Client: A methionine at the very start of the target chain sits in this site, among strands, helices and a loop bearing an arginine. The protein is a GNAT family N-acetyltransferase from Brevibacillus laterosporus, or possibly one domain of it.

Target sequence: MLVALDGDVIAAVLRFYPKKSTQTISLYQFAVAKNYRGKGLLYTMLQNFGNYPIEVLCPIQGSLNTYYSIKGWQCKGQNKGCNLWQWSVGATCR

Starting minibinder: GPPPPNLKLVLVPEDEEDAEDGEIVELYVIGAGGDVRRERISARERRRILRQARAFLAAMAKEPPSDDAAVAAAPPPD

Structure prediction before any mutation:
Amino acid sequence: MLVALDGDVIAAVLRFYPKKSTQTISLYQFAVAKNYRGKGLLYTMLQNFGNYPIEVLCPIQGSLNTYYSIKGWQCKGQNKGCNLWQWSVGATCR
Amino acid sequence: GPPPPNLKLVLVPEDEEDAEDGEIVELYVIGAGGDVRRERISARERRRILRQARAFLAAMAKEPPSDDAAVAAAPPPD
Repeated sequence: MLVALDGDVIAAVLRFYPKKSTQTISLYQFAVAKNYRGKGLLYTMLQNFGNYPIEVLCPIQGSLNTYYSIKGWQCKGQNKGCNLWQWSVGATCR
Repeated sequence: GPPPPNLKLVLVPEDEEDAEDGEIVELYVIGAGGDVRRERISARERRRILRQARAFLAAMAKEPPSDDAAVAAAPPPD
């Protein structure tokens, strides 16, 4: 897991696994602490995975589908009642 | 947009919990500019960070969704 620390305080945590079949990073759990939100911390952390695209699964009825769409994630299709969203470093650094 | 946070980014292995508490293990630290370095720490300290991070995620899963506070879905089955 990737952890952002502010001294002894956790600012954010990402849980992920590399997915060999698609050469992607599956981000399956993440959170940003309330005081660290709205600052782009998630994307600062994701930039450290190099050129691997990042994927998330979001339930089709989940409120986060709007978030991923607004933030410029690409919907790649559906899997078992979830939308598959993908993000790449070039999409946010430019 | 907002400035980058000035935080310490650490990569913690989740599958190396069986080391003895006094054993020296490694932690990957990502510096400003994206350089990666290894730090040597006790297995006890690395396990404490892992426990704290897991507790943080569990606590956040109980909160209503908000902008950057999202908890992603569990991994898909194989």

Consultant: The structures and binding effects here are model predictions, so experiments might show something different. Each step is compared with the working design, the best one so far.

Client: What's the predicted effect of the binder swaps K8A and E63F?

Consultant: Neutral, so neither is kept. Position 8, on the first strand, holds the target's Leu5 by a backbone hydrogen bond, which alanine also makes. Loop residue 63 loses its salt bridge to the target's Arg37, suggesting that the bridge is dispensable.

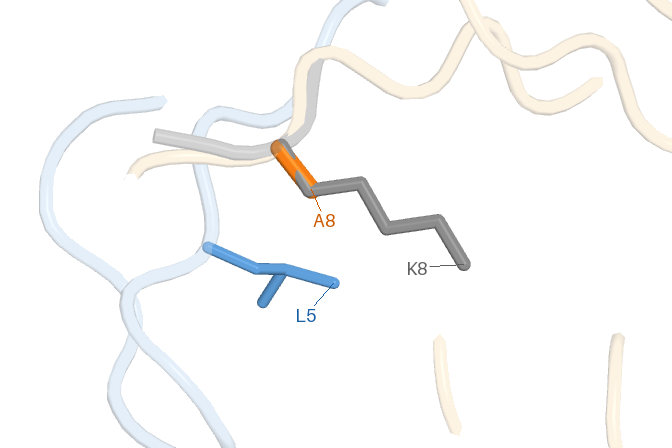
K8A beside the target's Leu5, with the old side chain gray, the new one orange and target residues blue. The close-ups each come from a single predicted structure, whose polar contacts are dashed; a bond that most other predictions lack is treated as absent in the text.

Client: Does predicted binding rise after K8D and A70Y?

Consultant: No, it stays flat. The backbone bond at 8 survives even a charge reversal. In the loop at 70, alanine rests against the target's Leu64, while the larger tyrosine only grazes Leu64 and Phe30.

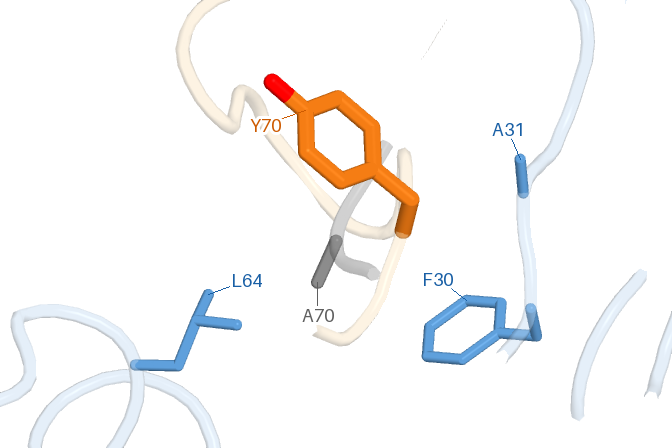
A70Y with the target's Phe30, Ala31 and Leu64.

Client: What would you expect from A72I and A73V, on the binder's fourth strand?

Consultant: Expect roughly unchanged binding. Where alanine hardly reached the target, Ile72 makes a backbone bond with its Phe30 and nestles against Phe30, Val56, Leu64 and Tyr68. Val73 remains peripheral. The contacts don't explain why this closer fit earns nothing.

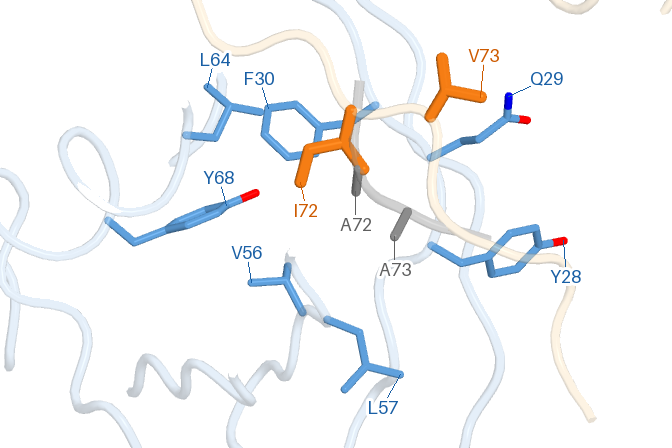
A72I and A73V near the target's Tyr28, Phe30, Val56, Leu64 and Tyr68.

Client: Is the variant with E16R and A72H predicted to bind more tightly than the working design?

Consultant: Yes, it is, and both swaps carry forward. His72 makes the backbone bond with the target's Phe30 and lies against Phe30, Cys58, Leu64 and Tyr68. Unlike isoleucine, it also hydrogen-bonds to Tyr68 and the target's Leu57 backbone, so a polar ring may suit this partly polar pocket. Loop residue 16 has no steady contact before or after, but its charge reversal could still contribute.

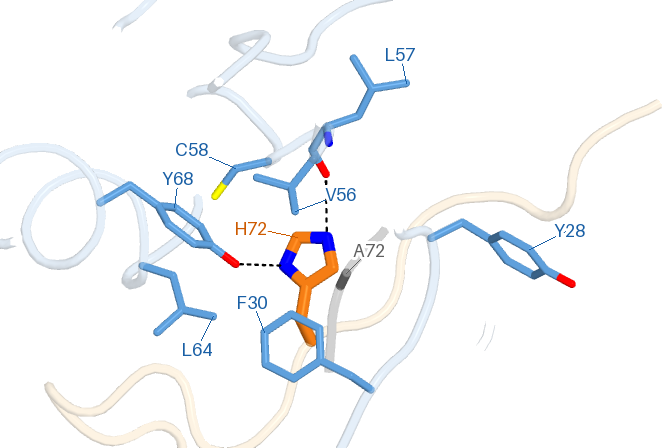
A72H among the target's Phe30, Leu57, Cys58, Leu64 and Tyr68.

Client: What's the computed effect of K8R with H72Q?

Consultant: Neutral, so histidine stays. Arg8 keeps the usual backbone bond. Gln72 gives up the ring's close fit and the bond to the target's Phe30, yet retains the hydrogen bonds to the target's Leu57 and Tyr68. That hints that polar bonding matters more here than bulk.

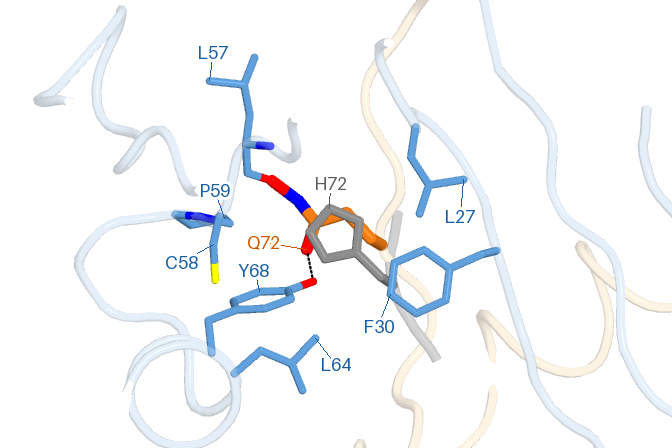
H72Q with the target's Phe30, Leu57, Cys58 and Tyr68.

Client: Do L7F and V71A raise predicted binding?

Consultant: No, it holds level. Loop residue 7 already meets the target's Asp6 and Leu41, and phenylalanine adds Ala11 and Tyr36. On the fourth strand, Ala71 settles against the target's Ala31, which valine only brushed. Together these additions bring no evident benefit.

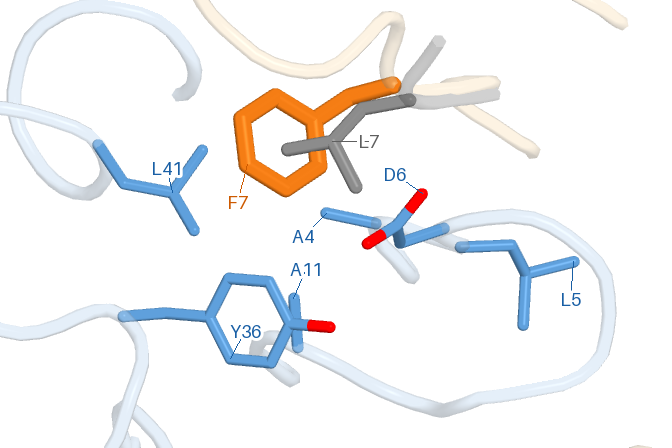
L7F near the target's Asp6, Ala11, Tyr36 and Leu41.

Client: What should I expect from K8R with F56M?

Consultant: Likely weaker binding, so they are dropped. Phe56, on the binder's helix, covers a hydrophobic patch of the target: Ile10, Ala12, Val13, Ala31 and Ala33. Methionine loses Ile10, and the binder's His72 loses its bond to the target's Leu57. Arg8 keeps its backbone bond and appeared in a neutral pair, so I suspect the missing ring.

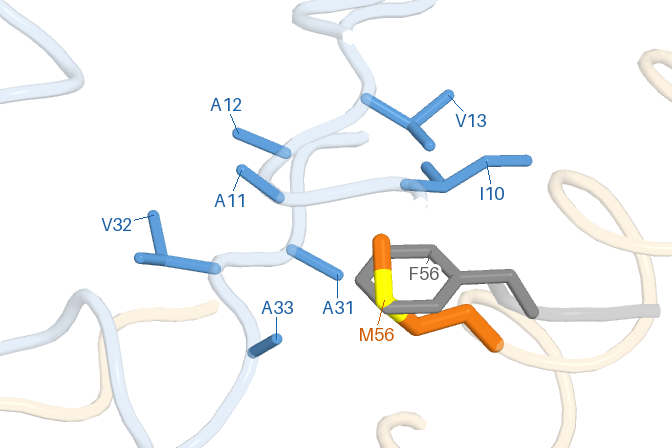
F56M over the target's Ile10, Ala12, Val13, Ala31 and Ala33.

Client: Do L9N and E14Q give tighter binding in the model?

Consultant: No, it's essentially unchanged. On the first strand, Asn9 loosens leucine's contact with the target's Ala4. In the following loop, Gln14 gives up the salt bridge to the target's Arg15 and most contact with Met1. The binder's Arg54 also no longer sits close to Arg15, and relief of that repulsion may offset the losses.

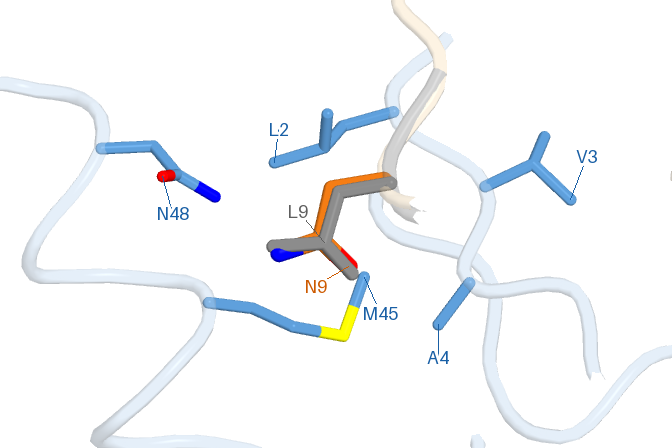
L9N beside the target's Leu2, Val3, Ala4, Met45 and Asn48.

Client: And the predicted effect of E14W with M60F?

Consultant: Negative, so both are discarded. Trp14 lies against the target's Met1 and Arg15 without the salt bridge, while Phe60, on the helix, meets the target's Ala31 as methionine did. The binder's Leu57 loses contact with Arg15. Losing the bridge was tolerated with glutamine, so the bulk of either ring may be the trouble.

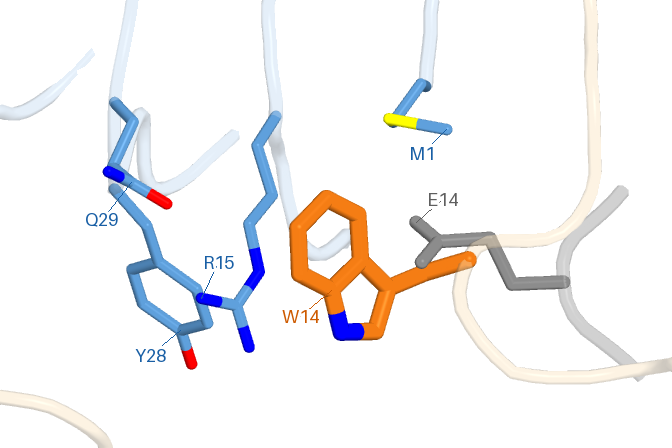
E14W with the target's Met1, Arg15, Tyr28 and Gln29.

Client: Does computed binding go up with V10S and V71I?

Consultant: No, it stays flat. Ser10 preserves the first strand's backbone bond to the target's Val3, which needs no hydrophobic side chain. Ile71 reaches the target's Ala31 and Arg37 more firmly than valine, without apparent reward.

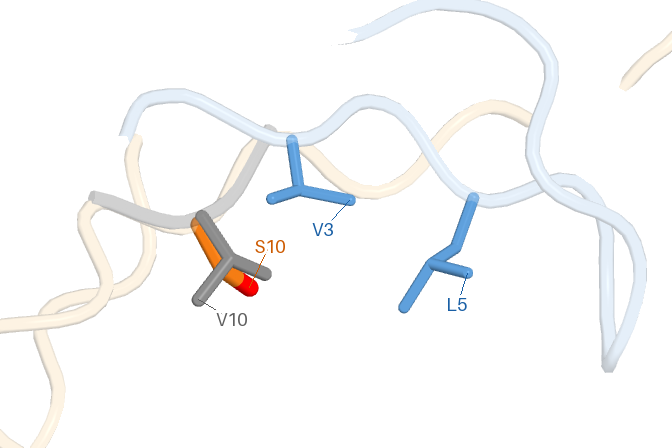
V10S next to the target's Val3 and Leu5.

Client: What would you expect of E63A and D67L, both in a binder loop?

Consultant: Expect about the same binding. Ala63 forfeits the salt bridge to the target's Arg37, and Leu67 leans on the target's Tyr67, which aspartate only skimmed. These could cancel, though the bridge already looked dispensable.

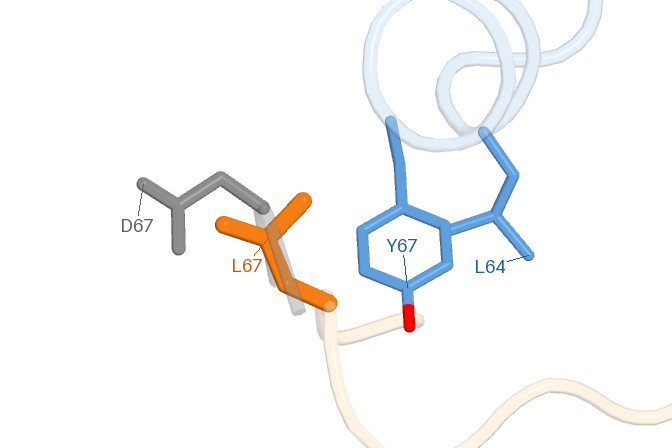
D67L near the target's Leu64 and Tyr67.

Client: Is binding predicted to be tighter with G1S and Y28K?

Consultant: No, weaker, so the working design stands. Ser1 loses glycine's faint touch on the target's Lys39 and Thr44. The binder's position 28, on its second strand, has no steady target contact with either residue. The contacts don't explain the drop; perhaps the tyrosine supports the binder's own fold.

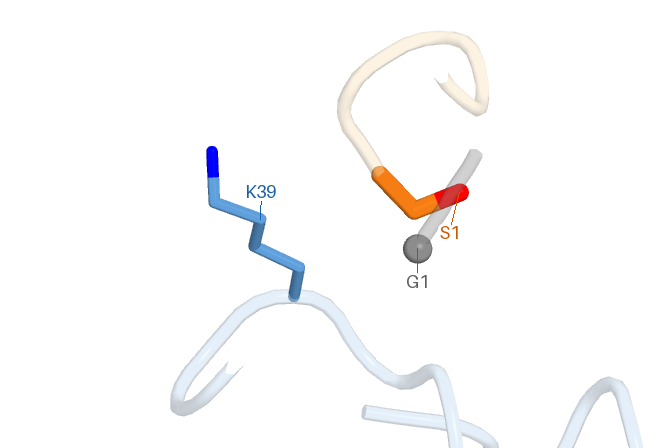
G1S with the target's Lys39.

Client: How do P3L and A53G affect predicted binding?

Consultant: Positively, and both join the working design. Near the binder's tip, proline only grazed the target's Thr44, whereas Leu3 lies against Lys39 and Leu41, a plausible hydrophobic gain. In the helix, Gly53 loosens alanine's contacts with the target's Met1 and Val13. Elsewhere, the binder's Ser66 gains a hydrogen bond to the target's Arg37, and its Leu7 leaves Leu41. Neither swap appears alone, so the credit can't be assigned.

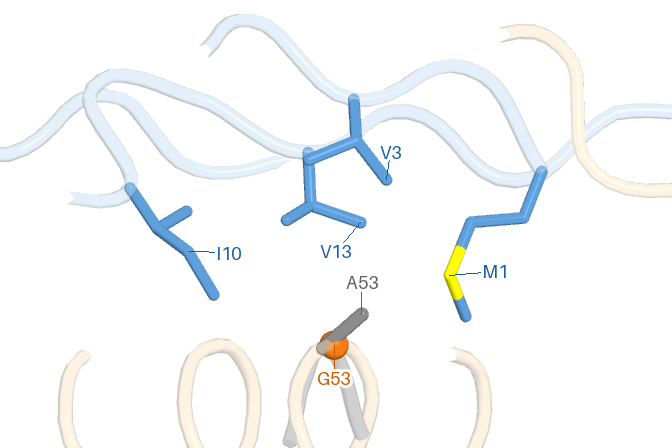
A53G near the target's Met1, Val3, Ile10 and Val13.

Client: Does predicted binding climb after N6H and A70I?

Consultant: No, it stays level. Both loop positions remain marginal: 6 hovers by the target's Leu5 and Asp6, and 70 by its Phe30, Ala31 and Val32. As with tyrosine, extra size at 70 finds no snug fit.

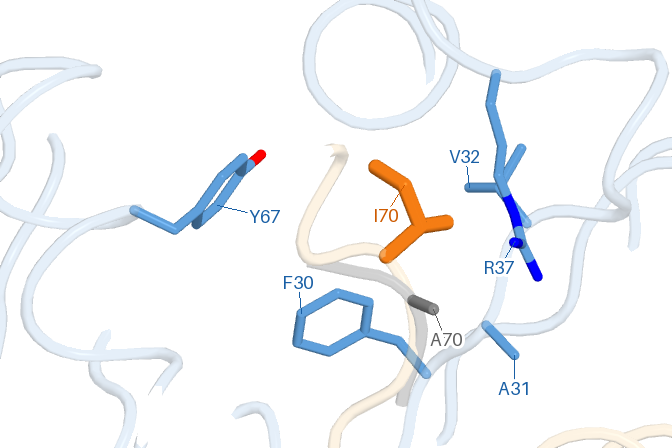
A70I beside the target's Phe30, Ala31, Val32, Arg37 and Tyr67.

Client: What do you expect from K8Y and V71L?

Consultant: Probably little change in binding. Tyr8 keeps the backbone bond and adds side-chain contact with the target's Leu5, while Leu71 slackens the contact valine now has with the target's Ala31. Every residue tried at 8 makes that same bond, which suggests the backbone does the work.

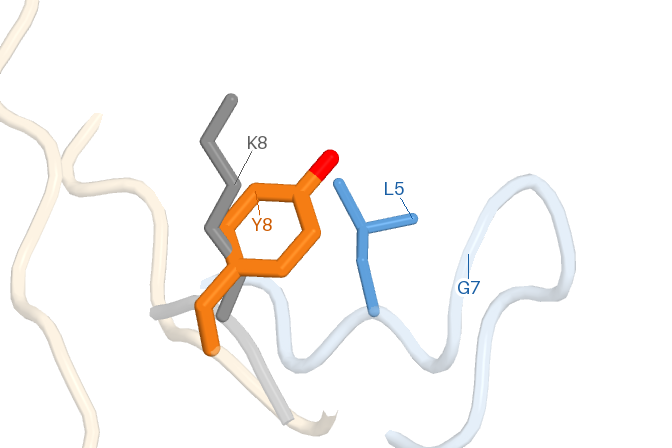
K8Y with the target's Leu5 and Gly7.

Client: Would D67Y with P76V bind more tightly, going by the predictions?

Consultant: No, about equally. The binder's new Tyr67 reaches the target's Thr66 and Ile70, beyond aspartate's light touch on the target's Tyr67. In the tail, Val76 largely lets go of the target's Tyr28, though the binder's Pro77 takes up that contact and may compensate.

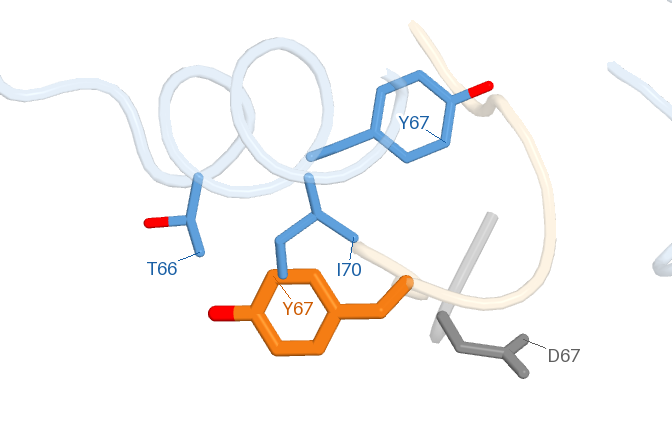
D67Y near the target's Thr66, Tyr67 and Ile70.

Client: What's the predicted effect of P2K and F56I?

Consultant: Negative, so neither is kept. Position 2 merely trades a glancing contact with the target's Lys39 for one with Thr44. Ile56 retains the target's Ile10 but loses Ala12, Val13, Ala31 and Ala33. Both replacements at 56 cover less of this patch and both accompany a predicted loss, which points to the broad, flat ring, although neither was tried alone.

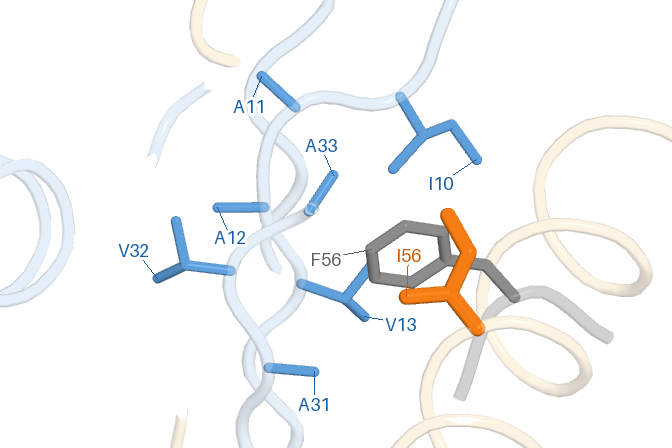
F56I over the target's Ile10, Ala12, Val13, Ala31 and Ala33.

Client: Which design comes out best overall?

Consultant: The one carrying P3L, E16R, A53G and A72H. It is predicted to bind better than the start, with a confidently modelled interface.

Final sequence: GPLPPNLKLVLVPEDREDAEDGEIVELYVIGAGGDVRRERISARERRRILRQGRAFLAAMAKEPPSDDAAVHAAPPPD

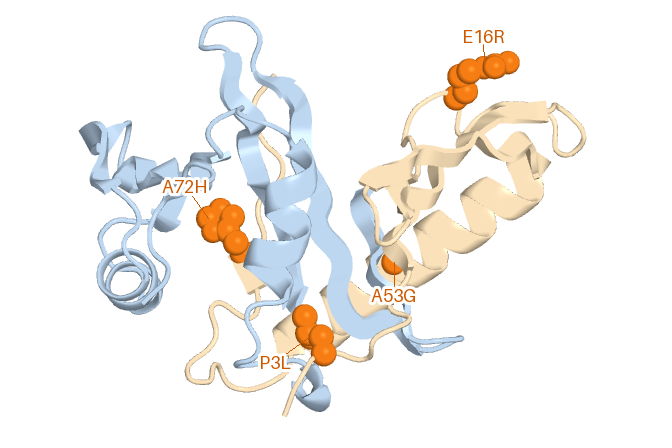
The final complex, with the target pale blue, the binder pale orange and side chains that differ from the start as orange spheres.

Client: So what does this target want from a binder?

Consultant: The predictions favor backbone pairing along two target strands. Binder positions 8, 10 and 12 bond to the target's Leu5, Val3 and Met1, with side-chain freedom at 8 and apparently 10. Positions 72 and 74 bond to the target's Phe30 and Tyr28. At 72 they favor a side chain that can hydrogen-bond to the target's Leu57 backbone, such as histidine or glutamine.

They also favor phenylalanine at 56, supported by the binder's Leu57 and Met60, over the hydrophobic surface around the target's Val13 and Ala31. Leucine at 3, beside the target's Leu41, is favored together with Gly53, as is Arg16 together with His72. The salt bridges from 14 and 63 look optional, and extra bulk at 7, 67, 70 or 71 shows no predicted gain. Avoid trading the ring at 56 for an aliphatic side chain, putting large aromatics at 14 and 60 together, or pairing Ser1 with Lys28 in the binder.